# Mutating an antibody Fv against a Saganbacteria four helix bundle protein

The surface this Fv covered on its target, a four helix bundle protein from Saganbacteria, ran from the N-terminal loop across a hydrophobic patch to a C-terminal helix rich in glutamate and lysine.

Target sequence: MQKFDIKDRTLDFAIRLAKLIKKFPKDSAGLVLSRQLIRAGTSVGANMEEADGASTRKDFFNKVSIARKEARETRYWLKVVIGSEILNHASNIEEAKKLIEESTEIIKILSSIIKKK

Starting Fv: VH: QVQLQESGPGLVKPSETLSLTCTVSGGSISTYAYYWGWIRQPPGKGLEWIGSIQYGRPPSYNPSLKSRVTISVDTSKNQFSLKMNSMTAADTAVYYCARFLIYGVHFQYWRFIILESYWGQGTLVTVSS VL: QSALTQPPSVSGAPGQRVAISCTGSSANIGAGYAVHWYQQLPRTAPKLLIYGNDDRASGVPDRFSGSQSGTSASLVITGLQPEDEADYFCQSYDSSNNHFVFGTGTKVTVL

In silico complex, binder last:
């Protein structure tokens, strides 16, 4: 079956980010940007896991709101990564661009969920 | 903004294979974000979902058409395609390609929500001798 | 036979209210699969109007509203306008077919 649940999607997003940061240079810019990116990027899915386990409707929407904030931050760091040109190889740059697109779609999905509050 | 355009023959002979291509611009097909679908509409009739593909996953097909339909992706051309074997007059229709943003939240029973769709303009395929 | 049934046509005068039903089953709408509504103007591709049972797509006027109850859904157009004359299709997922299905379609005529 096609996999479209938001928990699975945000997990896949985090995994792709973890794989991408392995390609960052080991200089000061690469190390700082990788830390910022992975913290924000993995937090998206972590908050969606907490939302799935929420005991109240209020707590559910609070966790989704936090996930959206982290998705916006992750997208910002990806734009910094591209604009700062720290990535080598066209394939790594292309993956970063695809992750920007995915983060944008995740933000749209999370906004749609919040609208149901 | 993403744009989709169907291309392919407008006329197909009975028993032959239809081959259509959807060219995507303003966005990438090489992303897990979306579902890429084919839908058809016989003249003056309703819509029929043919199938869809998410990049990196097997396609899903309408069971009534599954035996003769193949949907595939060509990432180098940013395209996805429909092949349909054994065409008959009943397959005469306008064929649409579309991009869907779909999500679910299982425990909230919000399943298969299509948040966005972008459709091509459609292409008429006539099956005739 | 389509898994989602709609009346073939409905009509109303400008300014009036029309409602379009979408009747499904426990295999689709009744299983919790969201209902979507599309507007198809003459000689154009369908356009997403309502998603997730009751949310309007971007740019859709608030005179369009959707609802779902049990195994059925409804699209309501208030303040009917001449430009609302179109075909309207509901859509859901069907677990018996493991595939998306469209309703039979409804032509809205503005009198």
């Amino acid at each position: 079956m096609q996999k479209f649940d938001i928990k699975d999607r945000t997990l896949d997003f985090a995994i792709r980010l973890a794989k991408l940061i392995k390609k960052f240079p080991k200089d000061s810019a690469g190390l700082v940007l990788s830390r910022q990116l992975i913290r924000a990027g993995t937090s998206v899915g972590a908050n969606m896991e907490e939302a799935d386990g929420a005991s109240t409707r209020k707590d559910f929407f609070n966790k989704v709101s936090i996930a959206r904030k982290e998705a916006r931050e992750t997208r910002y760091w990806l734009k910094v990564v591209i604009g700062s040109e720290i990535l080598n190889h066209a394939s790594n740059i292309e993956e970063a661009k695809k992750l920007i697109e995915e983060s944008t779609e995740i933000i749209k999905i999370l906004s749609s969920i919040i609208k149901k509050k | 903004q993403v744009q989709l355009q169907e291309s392919g023959p407008g006329l197909v002979k009975p028993s032959e294979t239809l081959s259509l291509t959807c060219t995507v611009s303003g966005g990438s097909i090489s992303t897990y974000a979306y579902y890429w679908g084919w839908i058809r509409q016989p003249p003056g009739k309703g819509l029929e979902w043919i199938g869809s593909i998410q990049y990196g996953r097997p396609p899903s097909y309408n069971p009534s058409l599954k035996s003769r339909v193949t949907i595939s992706v060509d990432t180098s051309k940013n395209q996805f395609s429909l092949k349909m074997n054994s065409m008959t007059a009943a397959d005469t229709a306008v064929y649409y390609c579309a991009r869907f943003l779909i999500y679910g939240v299982h425990f909230q029973y919000w399943r298969f929500i299509i948040l966005e769709s972008y459709w091509g303009q459609g292409t008429l395929v006539t099956v005739s001798s | 036979q389509s898994a989602l049934t709609q009346p073939p046509s409905v009509s109303g005068a400008p300014g009036q209210r029309v409602a379009i039903s979408c009747t499904g089953s426990s295999a689709n709408i009744g299983a919790g699969y969201a209902v979507h509504w599309y507007q198809q103007l003459p000689r154009t591709a369908p356009k997403l109007l309502i998603y997730g049972n009751d949310d309007r797509a971007s740019g859709v006027p608030d005179r369009f509203s959707g609802s779902q109850s049990g195994t059925s859904a409804s699209l309501v157009i208030t303040g009917l306008q001449p430009e609302d004359e179109a075909d309207y299709f509901c859509q859901s997922y069907d677990s018996s077919n493991n595939h998306f299905v469209f309703g039979t379609g409804t032509k809205v005529t503005v009198l």

Every structure and effect on binding below was computed, and none was measured. Numbering is sequential along each chain, with antibody residues marked VH or VL. Each candidate was compared with the parent sequence, meaning the best design up to that point.

## CDR-H3 beside the N-terminal loop

The first candidate had tyrosine in place of VH Gly104, and predicted binding was essentially unchanged. Both residues hydrogen bonded, backbone to backbone, with target Phe4 and Ile6. The ring added packing against target Phe4 and Asp5, but contacts from CDR-H1 and CDR-H2 disappeared, possibly cancelling the benefit. The parent sequence kept glycine.

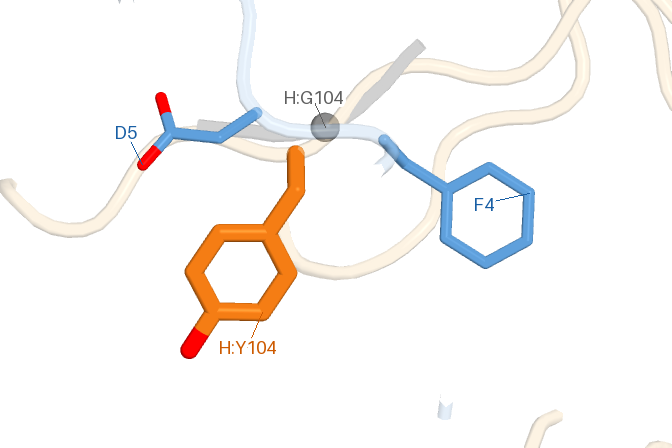
Tyrosine (orange) in place of VH Gly104 (gray), with target Phe4 and Asp5 (blue). Each close-up shows one of several predicted models, with close polar atoms joined by dashes; some don't hold up in repeat predictions, and the text doesn't count them.

## CDR-H1 on the charged helices

Isoleucine in place of VH Thr31 improved predicted binding. Threonine had rested against target Glu101, whereas isoleucine also reached Lys98 and Glu102. Charged side chains have hydrocarbon stems, which a larger nonpolar residue probably covered better. Nearby, the VH Tyr32 backbone gained a hydrogen bond to target Glu102, and VH Tyr35 engaged target Arg9. The mutation was carried forward.

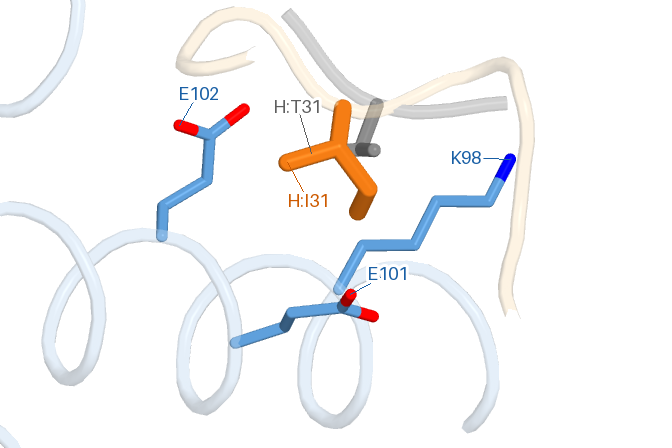
Isoleucine in place of VH Thr31, with target Lys98, Glu101 and Glu102.

With phenylalanine in place of VH Tyr34, predicted binding stayed about level. Removing the hydroxyl cost the hydrogen bonds to target Glu101 and Glu105, and the ring now lay against Glu105 alone. Those bonds may have been worth little, since water competes well for surface carboxylates. Tyrosine stayed.

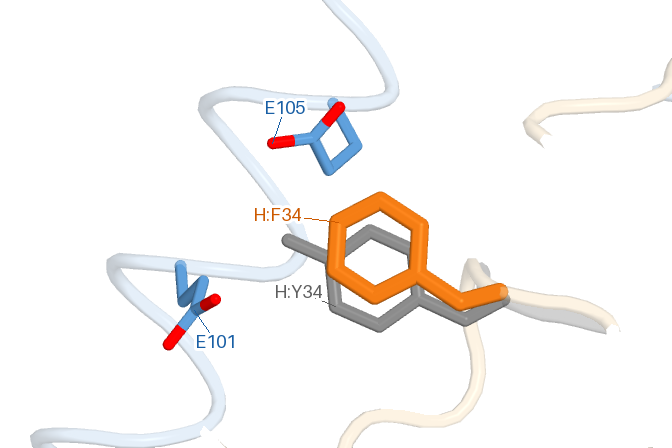
Phenylalanine in place of VH Tyr34, with target Glu101 and Glu105.

The next candidate combined aspartate in place of VH Ser30, tryptophan in place of VH Tyr32 and tyrosine in place of VL Phe100, leaving predicted binding much the same. Aspartate added a salt bridge to target Lys98. However, tryptophan lacked the old contact with target Arg16, and the VL residue lost steady contact with target Phe4. These changes may have balanced, or each mattered little, and none was kept.

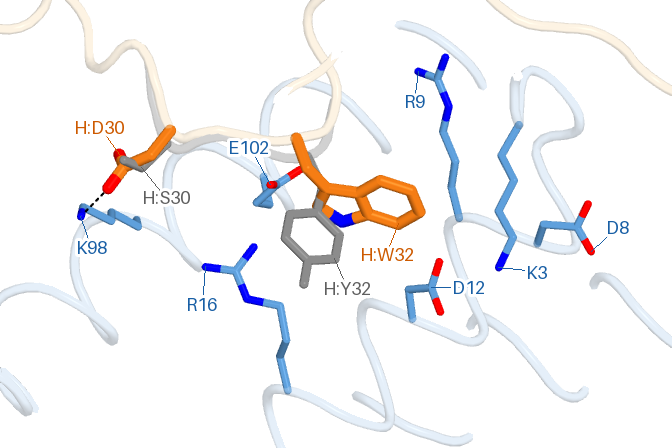
Tryptophan in place of VH Tyr32 and aspartate in place of VH Ser30, with target residues including Asp12, Arg16, Lys98 and Glu102.

## Around target Lys3 and Phe4

Asparagine in place of VH Gly104, together with leucine in place of VH Phe112, improved predicted binding. Asparagine preserved glycine's backbone hydrogen bonds and added packing against target Phe4, which leucine touched just as phenylalanine had. The pair may have fitted around that ring more snugly, though neither mutation could be credited alone. Both entered the parent sequence.

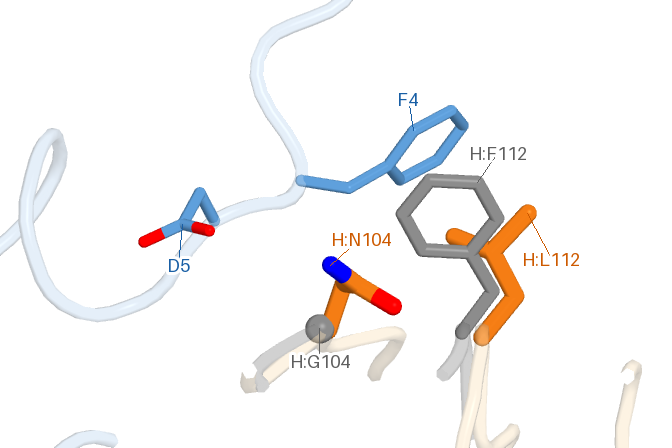
Asparagine in place of VH Gly104 and leucine in place of VH Phe112, with target Phe4 and Asp5.

Aspartate in place of VH Ser52 made no appreciable difference to predicted binding. A hydrogen bond to target Gln2 gave way to a salt bridge with Lys3, while VH Tyr35 shifted its hydrogen bond from the backbone of target Lys3 to that of Phe4 and lost its bond to Arg9. This looked like an even trade, and serine remained.

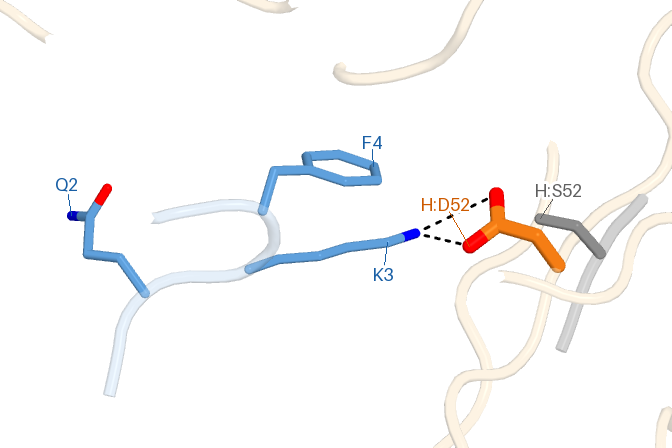
Aspartate in place of VH Ser52, with target Gln2, Lys3 and Phe4.

## CDR-H1 and the CDR3 loops

Tyrosine in place of VH Ala33 sharply reduced predicted binding. Alanine had sat against target Glu105, its backbone hydrogen bonded to Arg9 and Glu102. The mutant complex could not be modelled reliably, so crowding by the large ring was only an inference from the parent structure. The candidate was dropped.

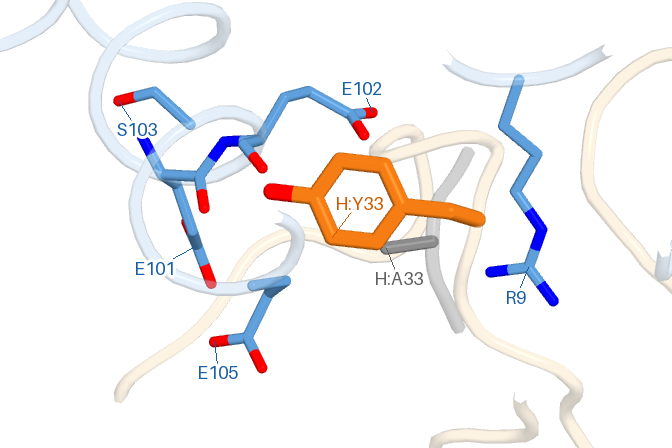
Tyrosine in place of VH Ala33, overlaid on the parent's pose, with target residues including Arg9, Glu102 and Glu105.

A candidate with proline in place of VH Tyr32 and tryptophan in place of VH Leu112 showed reduced predicted binding. Proline still touched target Glu102 but gave up the backbone hydrogen bond to it, as well as the packing against Arg16. Tryptophan reached target Met1 in addition to Phe4, yet VH Tyr35 and VH Ser52 both let go of target Gln2. Its bulk may have disturbed the N-terminal loop. Neither mutation was retained.

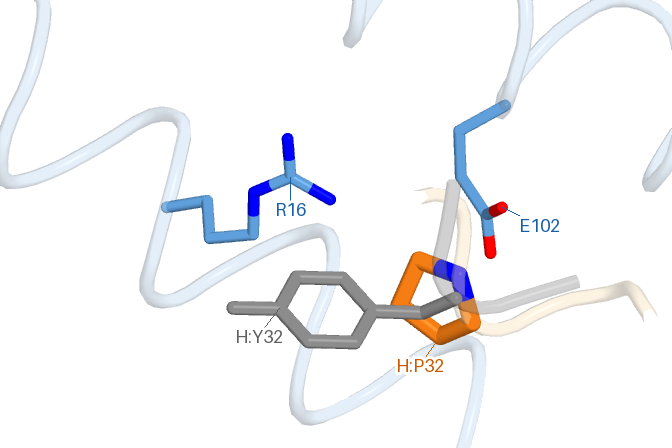
Proline in place of VH Tyr32, with target Arg16 and Glu102.

When leucine in place of VH Asn104 was paired with isoleucine in place of VL Phe100, predicted binding was reduced. Leucine kept the backbone bonds and the packing against target Phe4, and added Asp5. Isoleucine had no consistent partner, but phenylalanine had only grazed target Phe4. The contacts did not explain the decline, and the parent sequence stood.

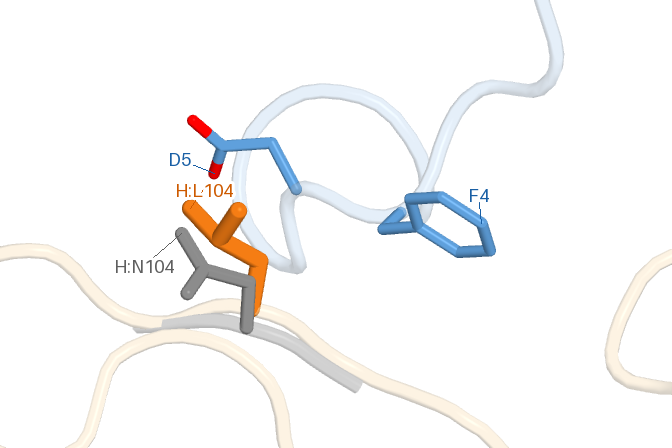
Leucine in place of VH Asn104, with target Phe4 and Asp5.

Proline in place of VH Tyr32, this time with leucine in place of VH Trp110, left predicted binding roughly unchanged. Proline again kept only its packing against target Glu102, and leucine merely brushed target Lys116, where tryptophan had rested. New contacts, including a VH Ser28 backbone hydrogen bond to target Glu101, may have compensated. The pair was not adopted, but it suggested that proline was tolerable and that VH Trp112 had been the likelier problem earlier.

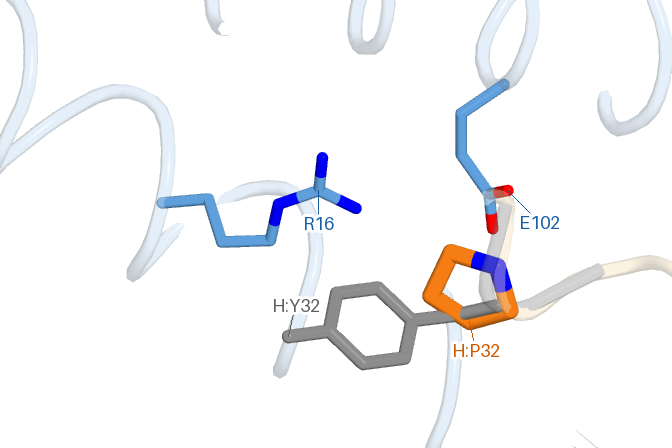
Proline in place of VH Tyr32, beside target Arg16 and Glu102.

With glutamate in place of VH Ala33 and aspartate in place of VH Tyr35, predicted binding was greatly reduced. Glutamate formed a salt bridge with target Arg9 but sat close to the negative charge of Glu102. Aspartate touched only target Phe4, giving up tyrosine's contacts with Gln2, Lys3 and Arg9. VH Ile31 also came away from target Lys98 and Glu101. Repulsion and lost packing plausibly outweighed the new ion pair, and both mutations were discarded.

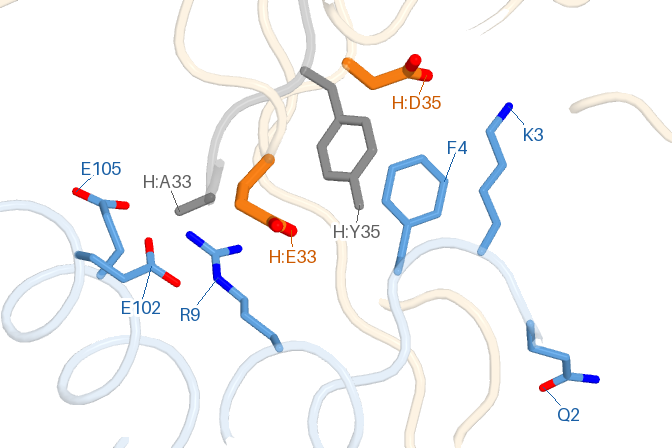
Glutamate in place of VH Ala33 and aspartate in place of VH Tyr35, with target Gln2, Lys3, Phe4, Arg9, Glu102 and Glu105.

Another candidate carried arginine in place of VH Tyr35, glutamine in place of VL Asp55 and tyrosine in place of VL Phe100. Predicted binding was severely reduced, and no trustworthy arrangement of the complex emerged. Judging from the parent structure, arginine would have put positive charge near target Lys3 and Arg9, while neutral glutamine could not have kept aspartate's salt bridge to target Lys116. The effects could not be separated, and nothing was carried forward.

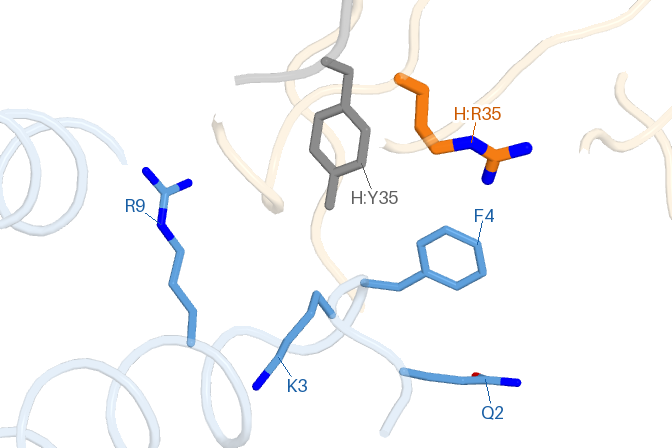
Arginine in place of VH Tyr35, with target Gln2, Lys3, Phe4 and Arg9.

## CDR-H3 between target Phe4 and Arg57

Proline in place of VH Tyr32, tyrosine in place of VH Asn104 and glutamate in place of VH Gln108 together improved predicted binding. Glutamine had scarcely reached target Arg57, whereas glutamate formed a salt bridge with it. The new tyrosine held the backbone bonds and extended its packing from target Phe4 to Asp5. These gains apparently outweighed losses in CDR-H1, where proline only skimmed target Arg16 and VH Tyr35 released target Arg9. All three mutations joined the parent sequence.

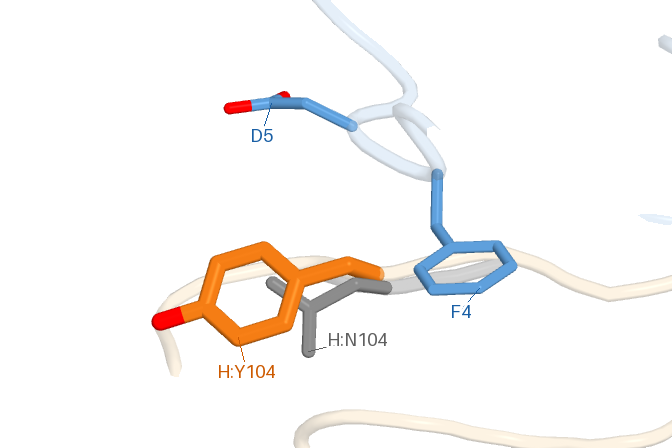
Tyrosine in place of VH Asn104, with target Phe4 and Asp5.

Putting asparagine back in place of VH Tyr104 reduced predicted binding. The backbone bonds survived, but packing against target Asp5 went, as did the contact between VH Trp110 and target Ile113. This single mutation showed that tyrosine contributed here, and it stayed. Touching target Asp5 was unlikely to be the whole reason, since leucine, and tyrosine in the starting design, had done so in candidates that gained nothing. The ring's value probably depended on the surrounding sequence.

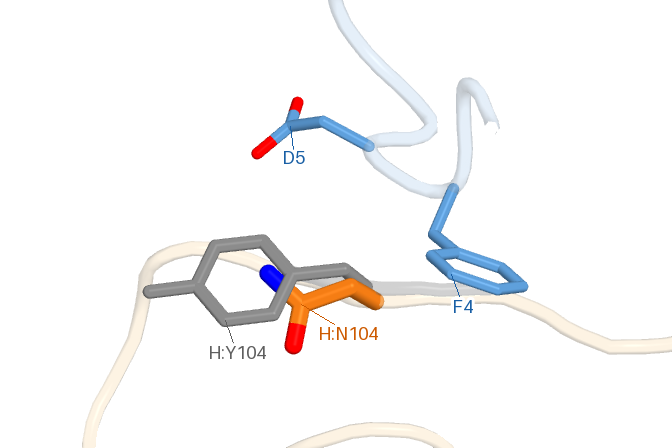
Asparagine in place of VH Tyr104, with target Phe4 and Asp5.

## The whole interface

The best design carried Ile31, Pro32, Tyr104, Glu108 and Leu112 in VH, with VL unaltered. Its predicted binding was greatly improved over the start, and its interface was modelled with confidence.

Final Fv: VH: QVQLQESGPGLVKPSETLSLTCTVSGGSISIPAYYWGWIRQPPGKGLEWIGSIQYGRPPSYNPSLKSRVTISVDTSKNQFSLKMNSMTAADTAVYYCARFLIYYVHFEYWRLIILESYWGQGTLVTVSS VL: QSALTQPPSVSGAPGQRVAISCTGSSANIGAGYAVHWYQQLPRTAPKLLIYGNDDRASGVPDRFSGSQSGTSASLVITGLQPEDEADYFCQSYDSSNNHFVFGTGTKVTVL

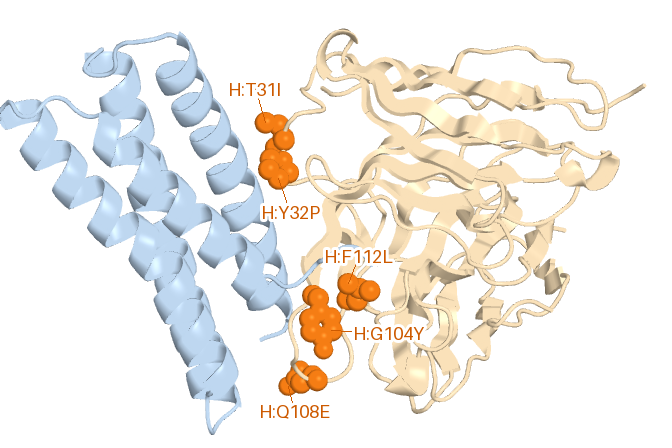
The final complex, with the target pale blue, the binder pale orange and side chains that differ from the start as orange spheres.

At the target's N-terminal loop, the predictions favored backbone pairing through VH position 104, with tyrosine preferred to asparagine in the final setting, and VH Tyr35, Ile102 and Leu112 gathered around target Phe4. The hydrophobic patch, including target Phe60, Ile109 and Ile113, was covered by VH Tyr103, Val105, Phe107 and Leu115, although no mutation tested those residues.

On the charged helices, the predictions favored nonpolar isoleucine at VH position 31 and small alanine at VH position 33, while VH positions 32 and 34 were more forgiving. The favored design also met basic residues with acids: VH Glu108 at target Arg57, VH Glu116 at target Lys108, and VL Asp54 and Asp55 at target Lys116.

The clearest thing to avoid was bulk at VH position 33. On the weaker evidence of combined mutations, the predictions also disfavored charge at VH positions 33 and 35 and tryptophan at VH position 112. An extra salt bridge did not reliably improve predicted binding when existing contacts were lost along with it.